# Designing an antibody Fv against a Brassicaceae protease inhibitor

The target is a protease inhibitor from the Brassicaceae: MSSECAGKNSWPELLGTNGDYAASVIERENSRVDAMVILDGTPVTGDFRCDRVRVRVNRNRIVVQVPTTG

The starting Fv, numbered sequentially along each chain: VH: EVQLVESGGGLVQPGGSLRLSCAASGFTIEKYWTHWVRQAPGKGLEWIGEIQVESGFLNVHEKFKDRFTISVDKAKNSAYLQMNSLRAEDTAVYYCTRTVRRRSVYRRLDVWGQGTLVTVSS VL: DIQLTQSPSSLSASVGDRVTITCRASESVSINDVNFLQWYQQKPGKAPKLLIYAGSTLQSGVPSRFSGSGSGTDFTLTISSLQPEDFATYYCQQTFMIPTFGQGTKLEIK

Here is the predicted structure of the unmutated complex.
Amino acid sequence: MSSECAGKNSWPELLGTNGDYAASVIERENSRVDAMVILDGTPVTGDFRCDRVRVRVNRNRIVVQVPTTG
Amino acid sequence: EVQLVESGGGLVQPGGSLRLSCAASGFTIEKYWTHWVRQAPGKGLEWIGEIQVESGFLNVHEKFKDRFTISVDKAKNSAYLQMNSLRAEDTAVYYCTRTVRRRSVYRRLDVWGQGTLVTVSS
Amino acid sequence: DIQLTQSPSSLSASVGDRVTITCRASESVSINDVNFLQWYQQKPGKAPKLLIYAGSTLQSGVPSRFSGSGSGTDFTLTISSLQPEDFATYYCQQTFMIPTFGQGTKLEIK
């Protein structure tokens, strides 16, 4: 479900990086998205949005899942 | 004006419990990162933990996680530090502080309360 | 945790002096050109006050005599011309991982 999201929609290069850094890169590279750092395992809504990227991090704030729009 | 005010400090016996409050004014606490930092007399600064309600992010340092809990009451625009099983080494001034924005890339601590003193002594 | 070691632990200086304080991290606190390193000033009985963030960016309202430099593991705070109100304890802080502070540097009047 990614056909109509404008701009970059996936950041595989940010896996293993600092989550705060990753969020800033995401918002710089696609000004239409809101990137929010969340702790891995946090329950989230099941809806899909093109203006949202969830940046999943471990307790050391390291990205553990490829950030994507959704 | 933007402000944080701690309260609830005082004298407590070892093994006791205490809840510190951090009242925010001039901004909505749930949209920012709230941190707790302590400073033992004559010593340096020690990070305790952080909470961001909007994202559900709660992280307390491993050193404290068995005894300390952080929470926010949105209706009162306040954060809390619940401290249990207190020890003499927990004697310190306790500060609440915030990161500039909920999406701050640097987690810089731009607003600090005045601190509240907790003394753990028999 | 990332350890931050400040040097010196204390120093004495006169009004008008140029002062430098260093902060060394046990591992890098930088990614690309982004530095996760802050400096704070603390006077006795007061809360810390943010001076510098991101290694070198001056916080709003902080005098331009304060500057920060460095990257990776080595950072420096400089006060170009010391003023009477600058006598305080200075702390570095990293936020690359779980936040930690340096042990502090006490700056005293000579």
């Amino acid at each position: 479900m990614s056909s109509e999201c404008a701009g970059k929609n996936s950041w595989p290069e940010l896996l293993g990086t600092n989550g705060d850094y990753a969020a800033s890169v995401i918002e710089r590279e696609n000004s239409r998205v809101d990137a929010m750092v969340i702790l891995d395992g946090t329950p989230v809504t099941g809806d899909f949005r093109c203006d949202r990227v969830r940046v999943r991090v471990n307790r050391n704030r390291i990205v553990v899942q490829v950030p994507t729009t959704g | 004006e933007v402000q944080l005010v701690e309260s609830g400090g005082g004298l407590v016996q070892p093994g006791g419990s205490l809840r510190l409050s951090c009242a925010a004014s001039g901004f909505t606490i749930e949209k920012y990162w709230t941190h707790w930092v302590r400073q033992a007399p004559g010593k340096g600064l020690e990070w305790i933990g952080e909470i961001q309600v909007e994202s559900g992010f709660l992280n307390v340092h491993e050193k404290f996680k068995d005894r300390f809990t952080i929470s926010v009451d949105k209706a009162k625009n306040s954060a809390y530090l619940q401290m249990n099983s207190l020890r003499a080494e927990d004697t310190a001034v306790y500060y609440c502080t915030r990161t500039v924005r909920r999406r701050s890339v640097y987690r810089r601590l731009d607003v600090w309360g005045q601190g509240t003193l907790v003394t753990v002594s028999s | 945790d990332i350890q931050l070691t400040q040097s010196p632990s204390s120093l004495s200086a006169s009004v008008g002096d140029r002062v430098t304080i260093t902060c060394r991290a046990s591992e890098s606190v930088s990614i690309n050109d982004v530095n996760f390193l802050q400096w704070y000033q603390q006077k006795p009985g007061k809360a810390p006050k943010l001076l510098i963030y991101a290694g070198s960016t001056l916080q709003s309202g902080v005098p331009s005599r304060f500057s920060g430099s460095g990257s990776g593991t080595d950072f420096t705070l400089t006060i170009s011309s010391l003023q009477p109100e600058d006598f305080a304890t200075y702390y570095c802080q990293q936020t690359f991982m779980i936040p930690t502070f340096g042990q502090g540097t006490k700056l005293e009047i000579k």

Every structure and binding effect described here is computed, not measured.

## The CDR3 loops

The first trial changes R to K at position 102 of VH, in CDR-H3. Predicted affinity for the target improves. Both side chains form a salt bridge with the target's D34, so the contacts don't explain the gain. The lysine is carried forward.

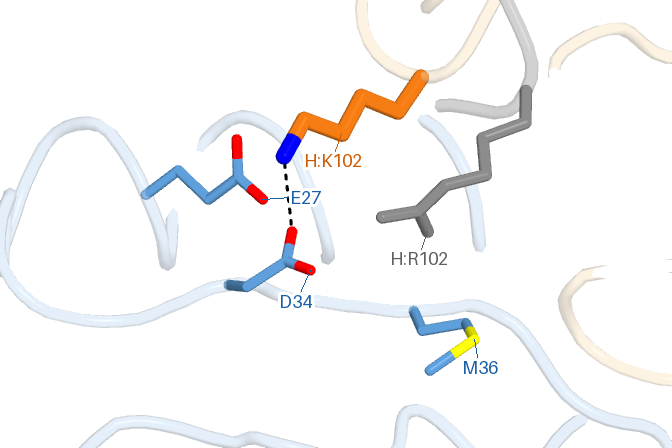
R to K at VH position 102 near the target's E27, D34 and M36, with the old side chain gray, the new one orange and target residues blue. The close-ups each come from a single predicted structure, whose polar contacts are dashed; the discussion ignores those that don't recur across predictions.

The next trial combines N to S at position 59 and R to W at position 107 of VH with I to N at position 98 of VL. Set against the best design so far, this variant is a much weaker predicted binder. VH S59 loses the hydrogen bond to the backbone of the target's R59, while VL N98 stays marginal. VH W107 hydrogen-bonds to the target's D20 but cannot keep arginine's salt bridge there. Either loss could matter, and all three changes are dropped.

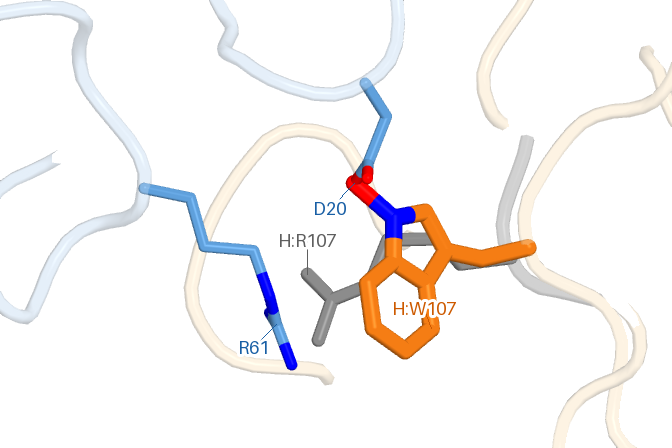
R to W at VH position 107, with the target's D20 and R61.

Next come S to T at position 104 and Y to V at position 106 of VH, plus I to S at position 98 of VL. Modelled binding drops sharply. VH position 104 only grazes the target's D20 either way, VH position 106 has no steady contact, and VL S98 gains a hydrogen bond to the backbone of the target's R59. These contacts don't account for the drop, and the set is discarded.

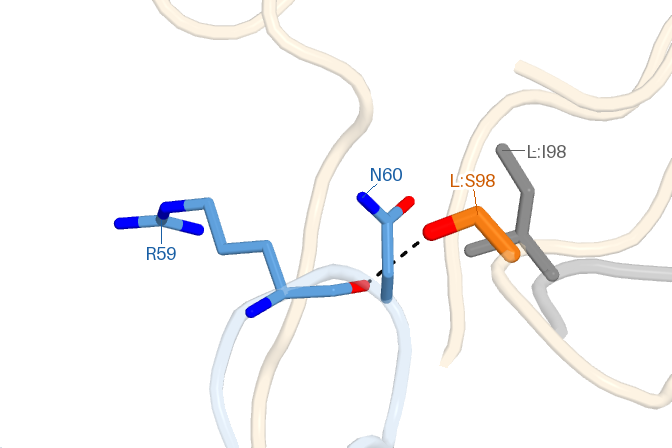
I to S at VL position 98, with the target's R59 and N60.

## CDR-L1 and CDR-H2

In CDR-L1, a trial changes I to Q at position 31 of VL. For predicted binding, this makes little difference. Isoleucine rests against the target's T17 and Y21. Glutamine keeps T17 and hydrogen-bonds to the backbone of the target's N18, but leaves Y21, as does a hydrogen bond from VL N32. The trade seems even, and the change is not kept.

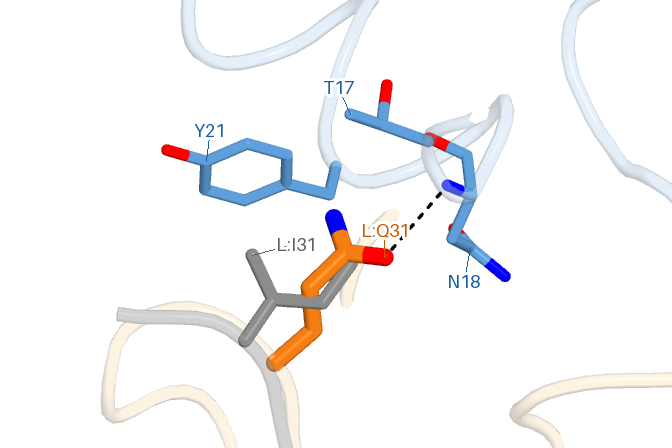
I to Q at VL position 31, with the target's T17, N18 and Y21.

In CDR-H2, the change is S to N at position 55 of VH. Predicted affinity is greatly reduced. Serine sits against the target's M36, but the asparagine variant yields no reliable model of the complex, so there are no contacts to interpret. Serine stays.

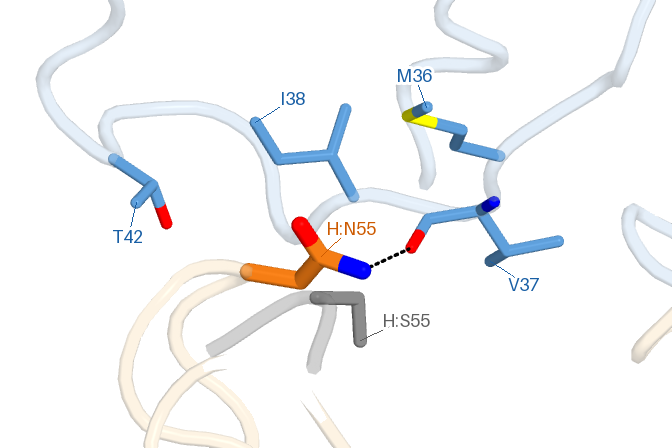
S to N at VH position 55, with the target's M36, V37, I38 and T42.

The following trial joins S to N at position 55 and V to P at position 105 of VH with I to Q at position 31 of VL. This variant is a stronger predicted binder than the best design so far. VH N55 now lies against the target's M36 and V37 and hydrogen-bonds to the V37 backbone, a natural role for an amide beside a strand. VH P105 covers the target's helical Y21 and S24, as valine did, and VL Q31 repeats its bond to N18.

Neither the asparagine nor the glutamine helped alone, which suggests that context matters, though proline has no solo test. All three are carried forward.

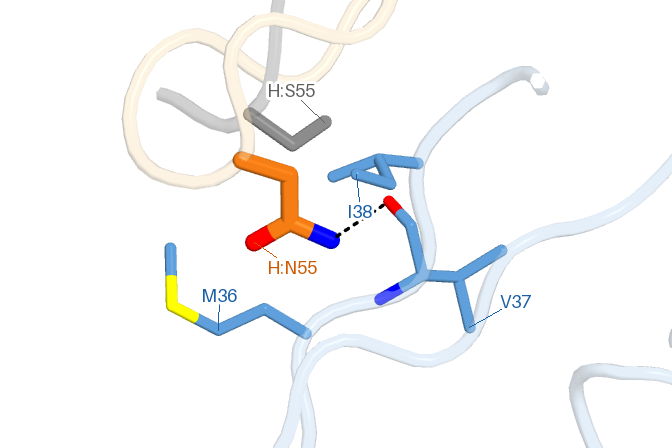
S to N at VH position 55, with the target's M36, V37 and I38.

## The target's R61 and the strand around V37

This trial makes W to Y at position 33 and G to N at position 56 of VH, and M to G at position 97 of VL. Computed binding stays about level. VH Y33 only brushes the target's V37 and R61, where tryptophan packed, and VL G97 gives up packing against the target's N60. VH N56 picks up the target's T42, perhaps offsetting those losses. None of the changes is kept.

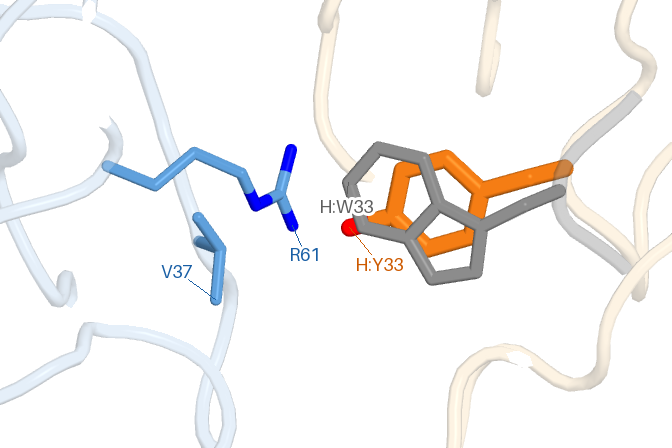
W to Y at VH position 33, with the target's V37 and R61.

Then comes F to D at position 57 of VH. For predicted binding, this is very harmful. The phenyl ring lies across the target's V37, I38 and L39. Aspartate replaces that packing with hydrogen bonds to the target's T42 and L39 backbone, apparently a poor exchange on such a greasy patch. Phenylalanine stays.

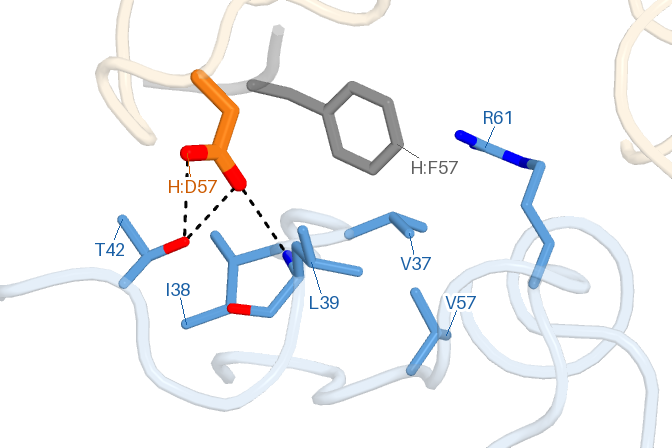
F to D at VH position 57, with the target's V37, I38, L39, T42, V57 and R61.

The next trial takes N to V at position 55 of VH, with T to Q at position 95 and M to L at position 97 of VL. Predicted affinity is sharply reduced. VH V55 touches the target's M36 and I38, but its side chain cannot hydrogen-bond to the V37 backbone. VL Q95 stays peripheral, and VL L97 keeps the target's N60 while adding I62. The lost bond is a possible cause, though not an isolated one, and the set is dropped.

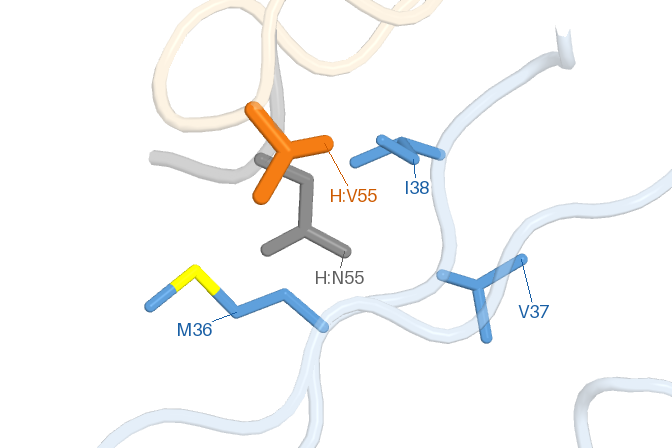
N to V at VH position 55, with the target's M36, V37 and I38.

Three VH changes follow: W to Y at position 33, T to S at position 99 and Y to V at position 106. Against the best design so far, the variant is a stronger predicted binder. This time VH Y33 both packs against the target's R61 and hydrogen-bonds to it. VH positions 99 and 106 make no steady contact before or after, yet VH N59, VH P105 and VL Q31 gain hydrogen bonds to the target's backbone at R59, Y21 and G16, respectively.

The CDR-H3 changes may act indirectly, by reshaping the loop. VH Y33 and VH V106 each appeared earlier in sets that brought no gain, so no single change earns the credit. All three are carried forward.

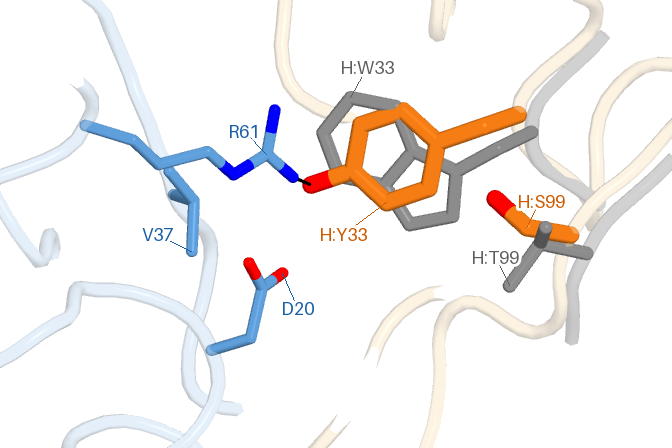
W to Y at VH position 33 and T to S at VH position 99, with the target's D20, V37 and R61.

## Ring contacts at the strand and the helix

One trial pairs F to W at position 57 of VH with Q to V at position 31 and N to I at position 32 of VL. Modelled binding drops. The larger VH W57 spreads onto the target's M36, T42 and V44 but leaves L39, and nearby VH N55 loses its bond to V37, possibly through crowding. Both new VL side chains touch the target's Y21, but glutamine's bonds to the G16 and N18 backbone are gone. The changes are not kept.

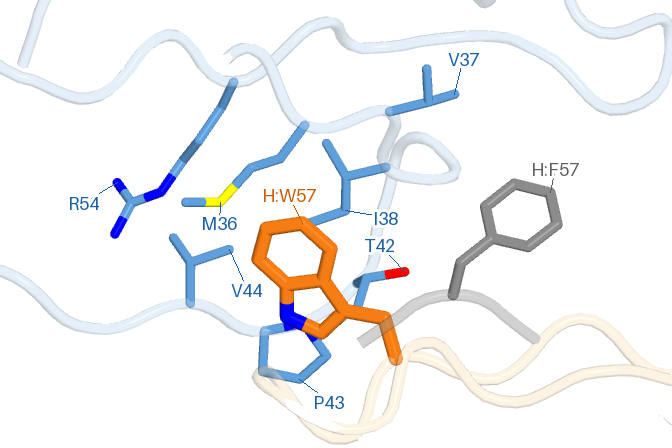
F to W at VH position 57, with the target's M36, V37, I38, T42, P43, V44 and R54.

Another restores starting residues: Y to W at position 33 and P to V at position 105 of VH, and Q to I at position 31 of VL. For predicted binding, this is harmful. All three still pack against the target, but their hydrogen bonds to its R61, Y21, G16 and N18 disappear. That suggests these polar contacts help as a group, and the reversions are dropped.

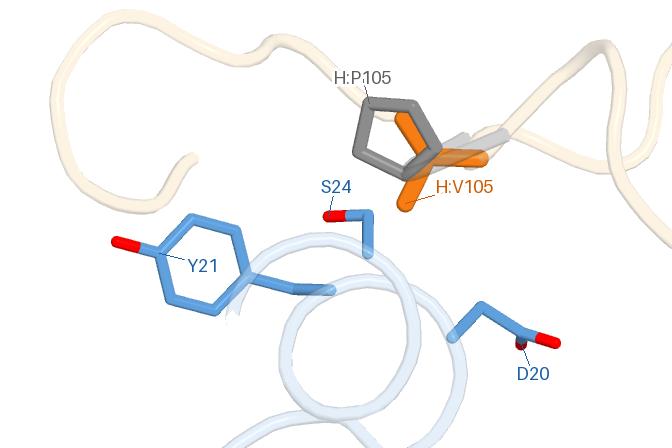
P to V at VH position 105, with the target's D20, Y21 and S24.

Back in CDR-L1, the change is F to K at position 36 of VL. Predicted affinity is greatly reduced. Phenylalanine sits against the target's N18 and Y21. Lysine hydrogen-bonds to N18 but abandons Y21, and VH P105 also loses its backbone bond to that tyrosine. A flexible, charged chain seems a poor substitute for a ring here, so phenylalanine stays.

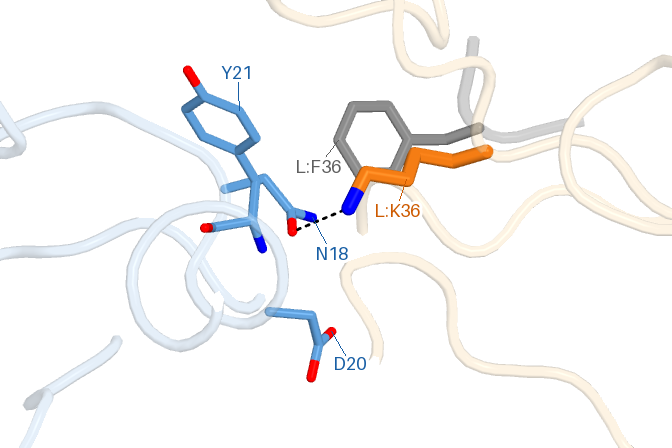
F to K at VL position 36, with the target's N18, D20 and Y21.

## The charged residues of VH

The next trial makes E to W at position 50 and R to K at position 101 of VH, and N to L at position 32 of VL. This variant is a weaker predicted binder than the best design so far. VH W50 lies against the target's R61 without glutamate's salt bridge, and VH K101 loses arginine's bridge to the target's D34. VL L32 keeps the contact with the target's Y21. The broken charge pairs are plausible causes, and the set is discarded.

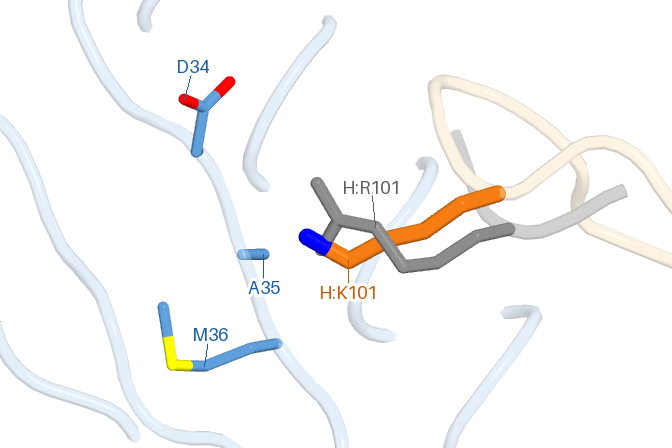
R to K at VH position 101, with the target's D34, A35 and M36.

Within CDR-H2, a trial changes E to I at position 50, F to M at position 57 and L to P at position 58 of VH. Computed binding drops. VH I50 scarcely reaches the target's R61, and VH Y33 loses its hold there too. VH M57 leaves the target's V37, I38 and L39 for T42, while VH P58 gives up only a faint contact. The lost salt bridge and hydrophobic packing could both contribute, and nothing is kept.

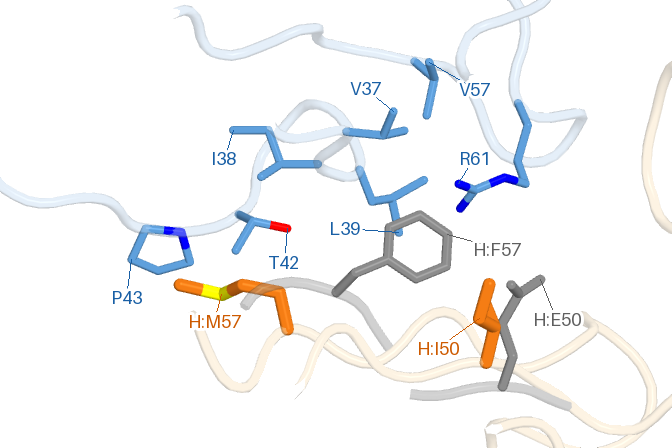
F to M at VH position 57 and E to I at VH position 50, with the target's V37, I38, L39, T42, P43, V57 and R61.

Then come N to Q at position 55 and R to W at position 107 of VH, with I to Y at position 98 of VL. For predicted binding, the combination is very harmful. The longer VH Q55 keeps the target's M36 but misses V37, and VH W107 again forfeits the salt bridge to the target's D20. A new hydrogen bond from VL Y98 to the target's R59 evidently does not compensate. These changes are dropped.

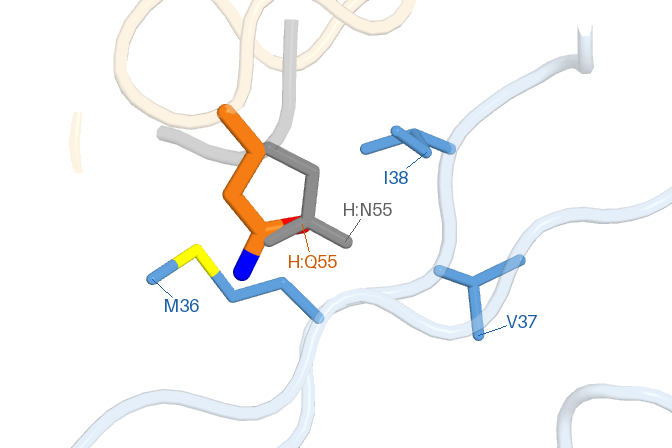
N to Q at VH position 55, with the target's M36, V37 and I38.

At position 102 of VH, a trial changes K to E. Predicted affinity is reduced. Lysine by now forms salt bridges with the target's E27 and D34, whereas glutamate makes no steady contact, and neighboring VH R101 loses its own bridge to D34. Repulsion between like charges is the likely reason, and lysine stays.

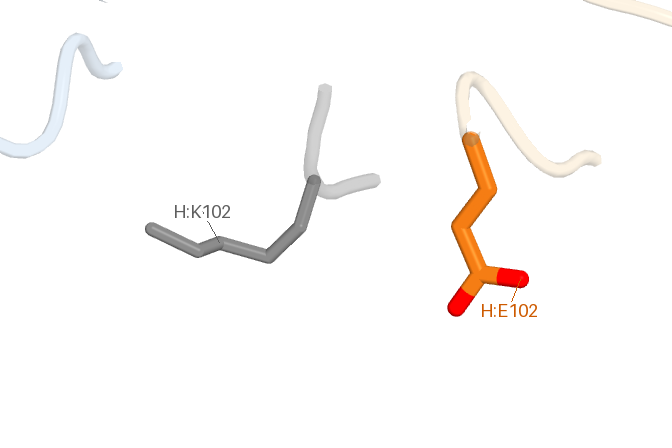
K to E at VH position 102, with the old binder laid onto the new pose and no target residue close enough to draw.

## What this target wants from a binder

The best design overall carries Y33, N55, S99, K102, P105 and V106 in VH and Q31 in VL. It is predicted to bind far better than the start, with a confidently modelled interface.

Its sequence is: VH: EVQLVESGGGLVQPGGSLRLSCAASGFTIEKYYTHWVRQAPGKGLEWIGEIQVENGFLNVHEKFKDRFTISVDKAKNSAYLQMNSLRAEDTAVYYCTRSVRKRSPVRRLDVWGQGTLVTVSS VL: DIQLTQSPSSLSASVGDRVTITCRASESVSQNDVNFLQWYQQKPGKAPKLLIYAGSTLQSGVPSRFSGSGSGTDFTLTISSLQPEDFATYYCQQTFMIPTFGQGTKLEIK

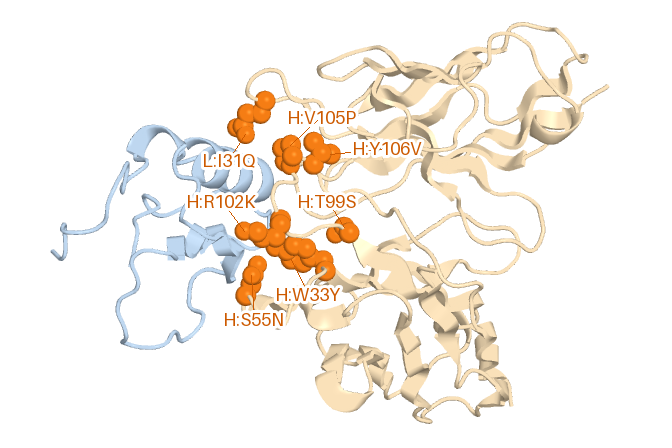
The final complex, with the target pale blue, the binder pale orange and side chains that differ from the start as orange spheres.

The predictions favor phenylalanine on two patches: VH F57 over the target's V37, I38 and L39, and VL F36 against its N18 and Y21. They also favor complementary charge, with VH R101 and K102 facing the target's acidic D34 and E27 region, VH R107 meeting D20, and VH E50 meeting R61. Only position 102 has that charge preference tested on its own.

Around these sit hydrogen bonds that are favored in combination: VH Y33 to the target's R61, VH N55 to its V37 backbone, VH N59 to its R59, the VH P105 backbone to its Y21, and VL Q31 to its G16 and N18 backbone.

The predictions argue against putting charges in place of the two phenylalanines or an acid at VH position 102. More tentatively, they disfavor trading salt bridges for hydrophobic bulk, or altering VL I98, since every set that did so fared worse. They also warn against judging a change out of context, as asparagine at VH position 55 fares badly alone yet belongs to the best design.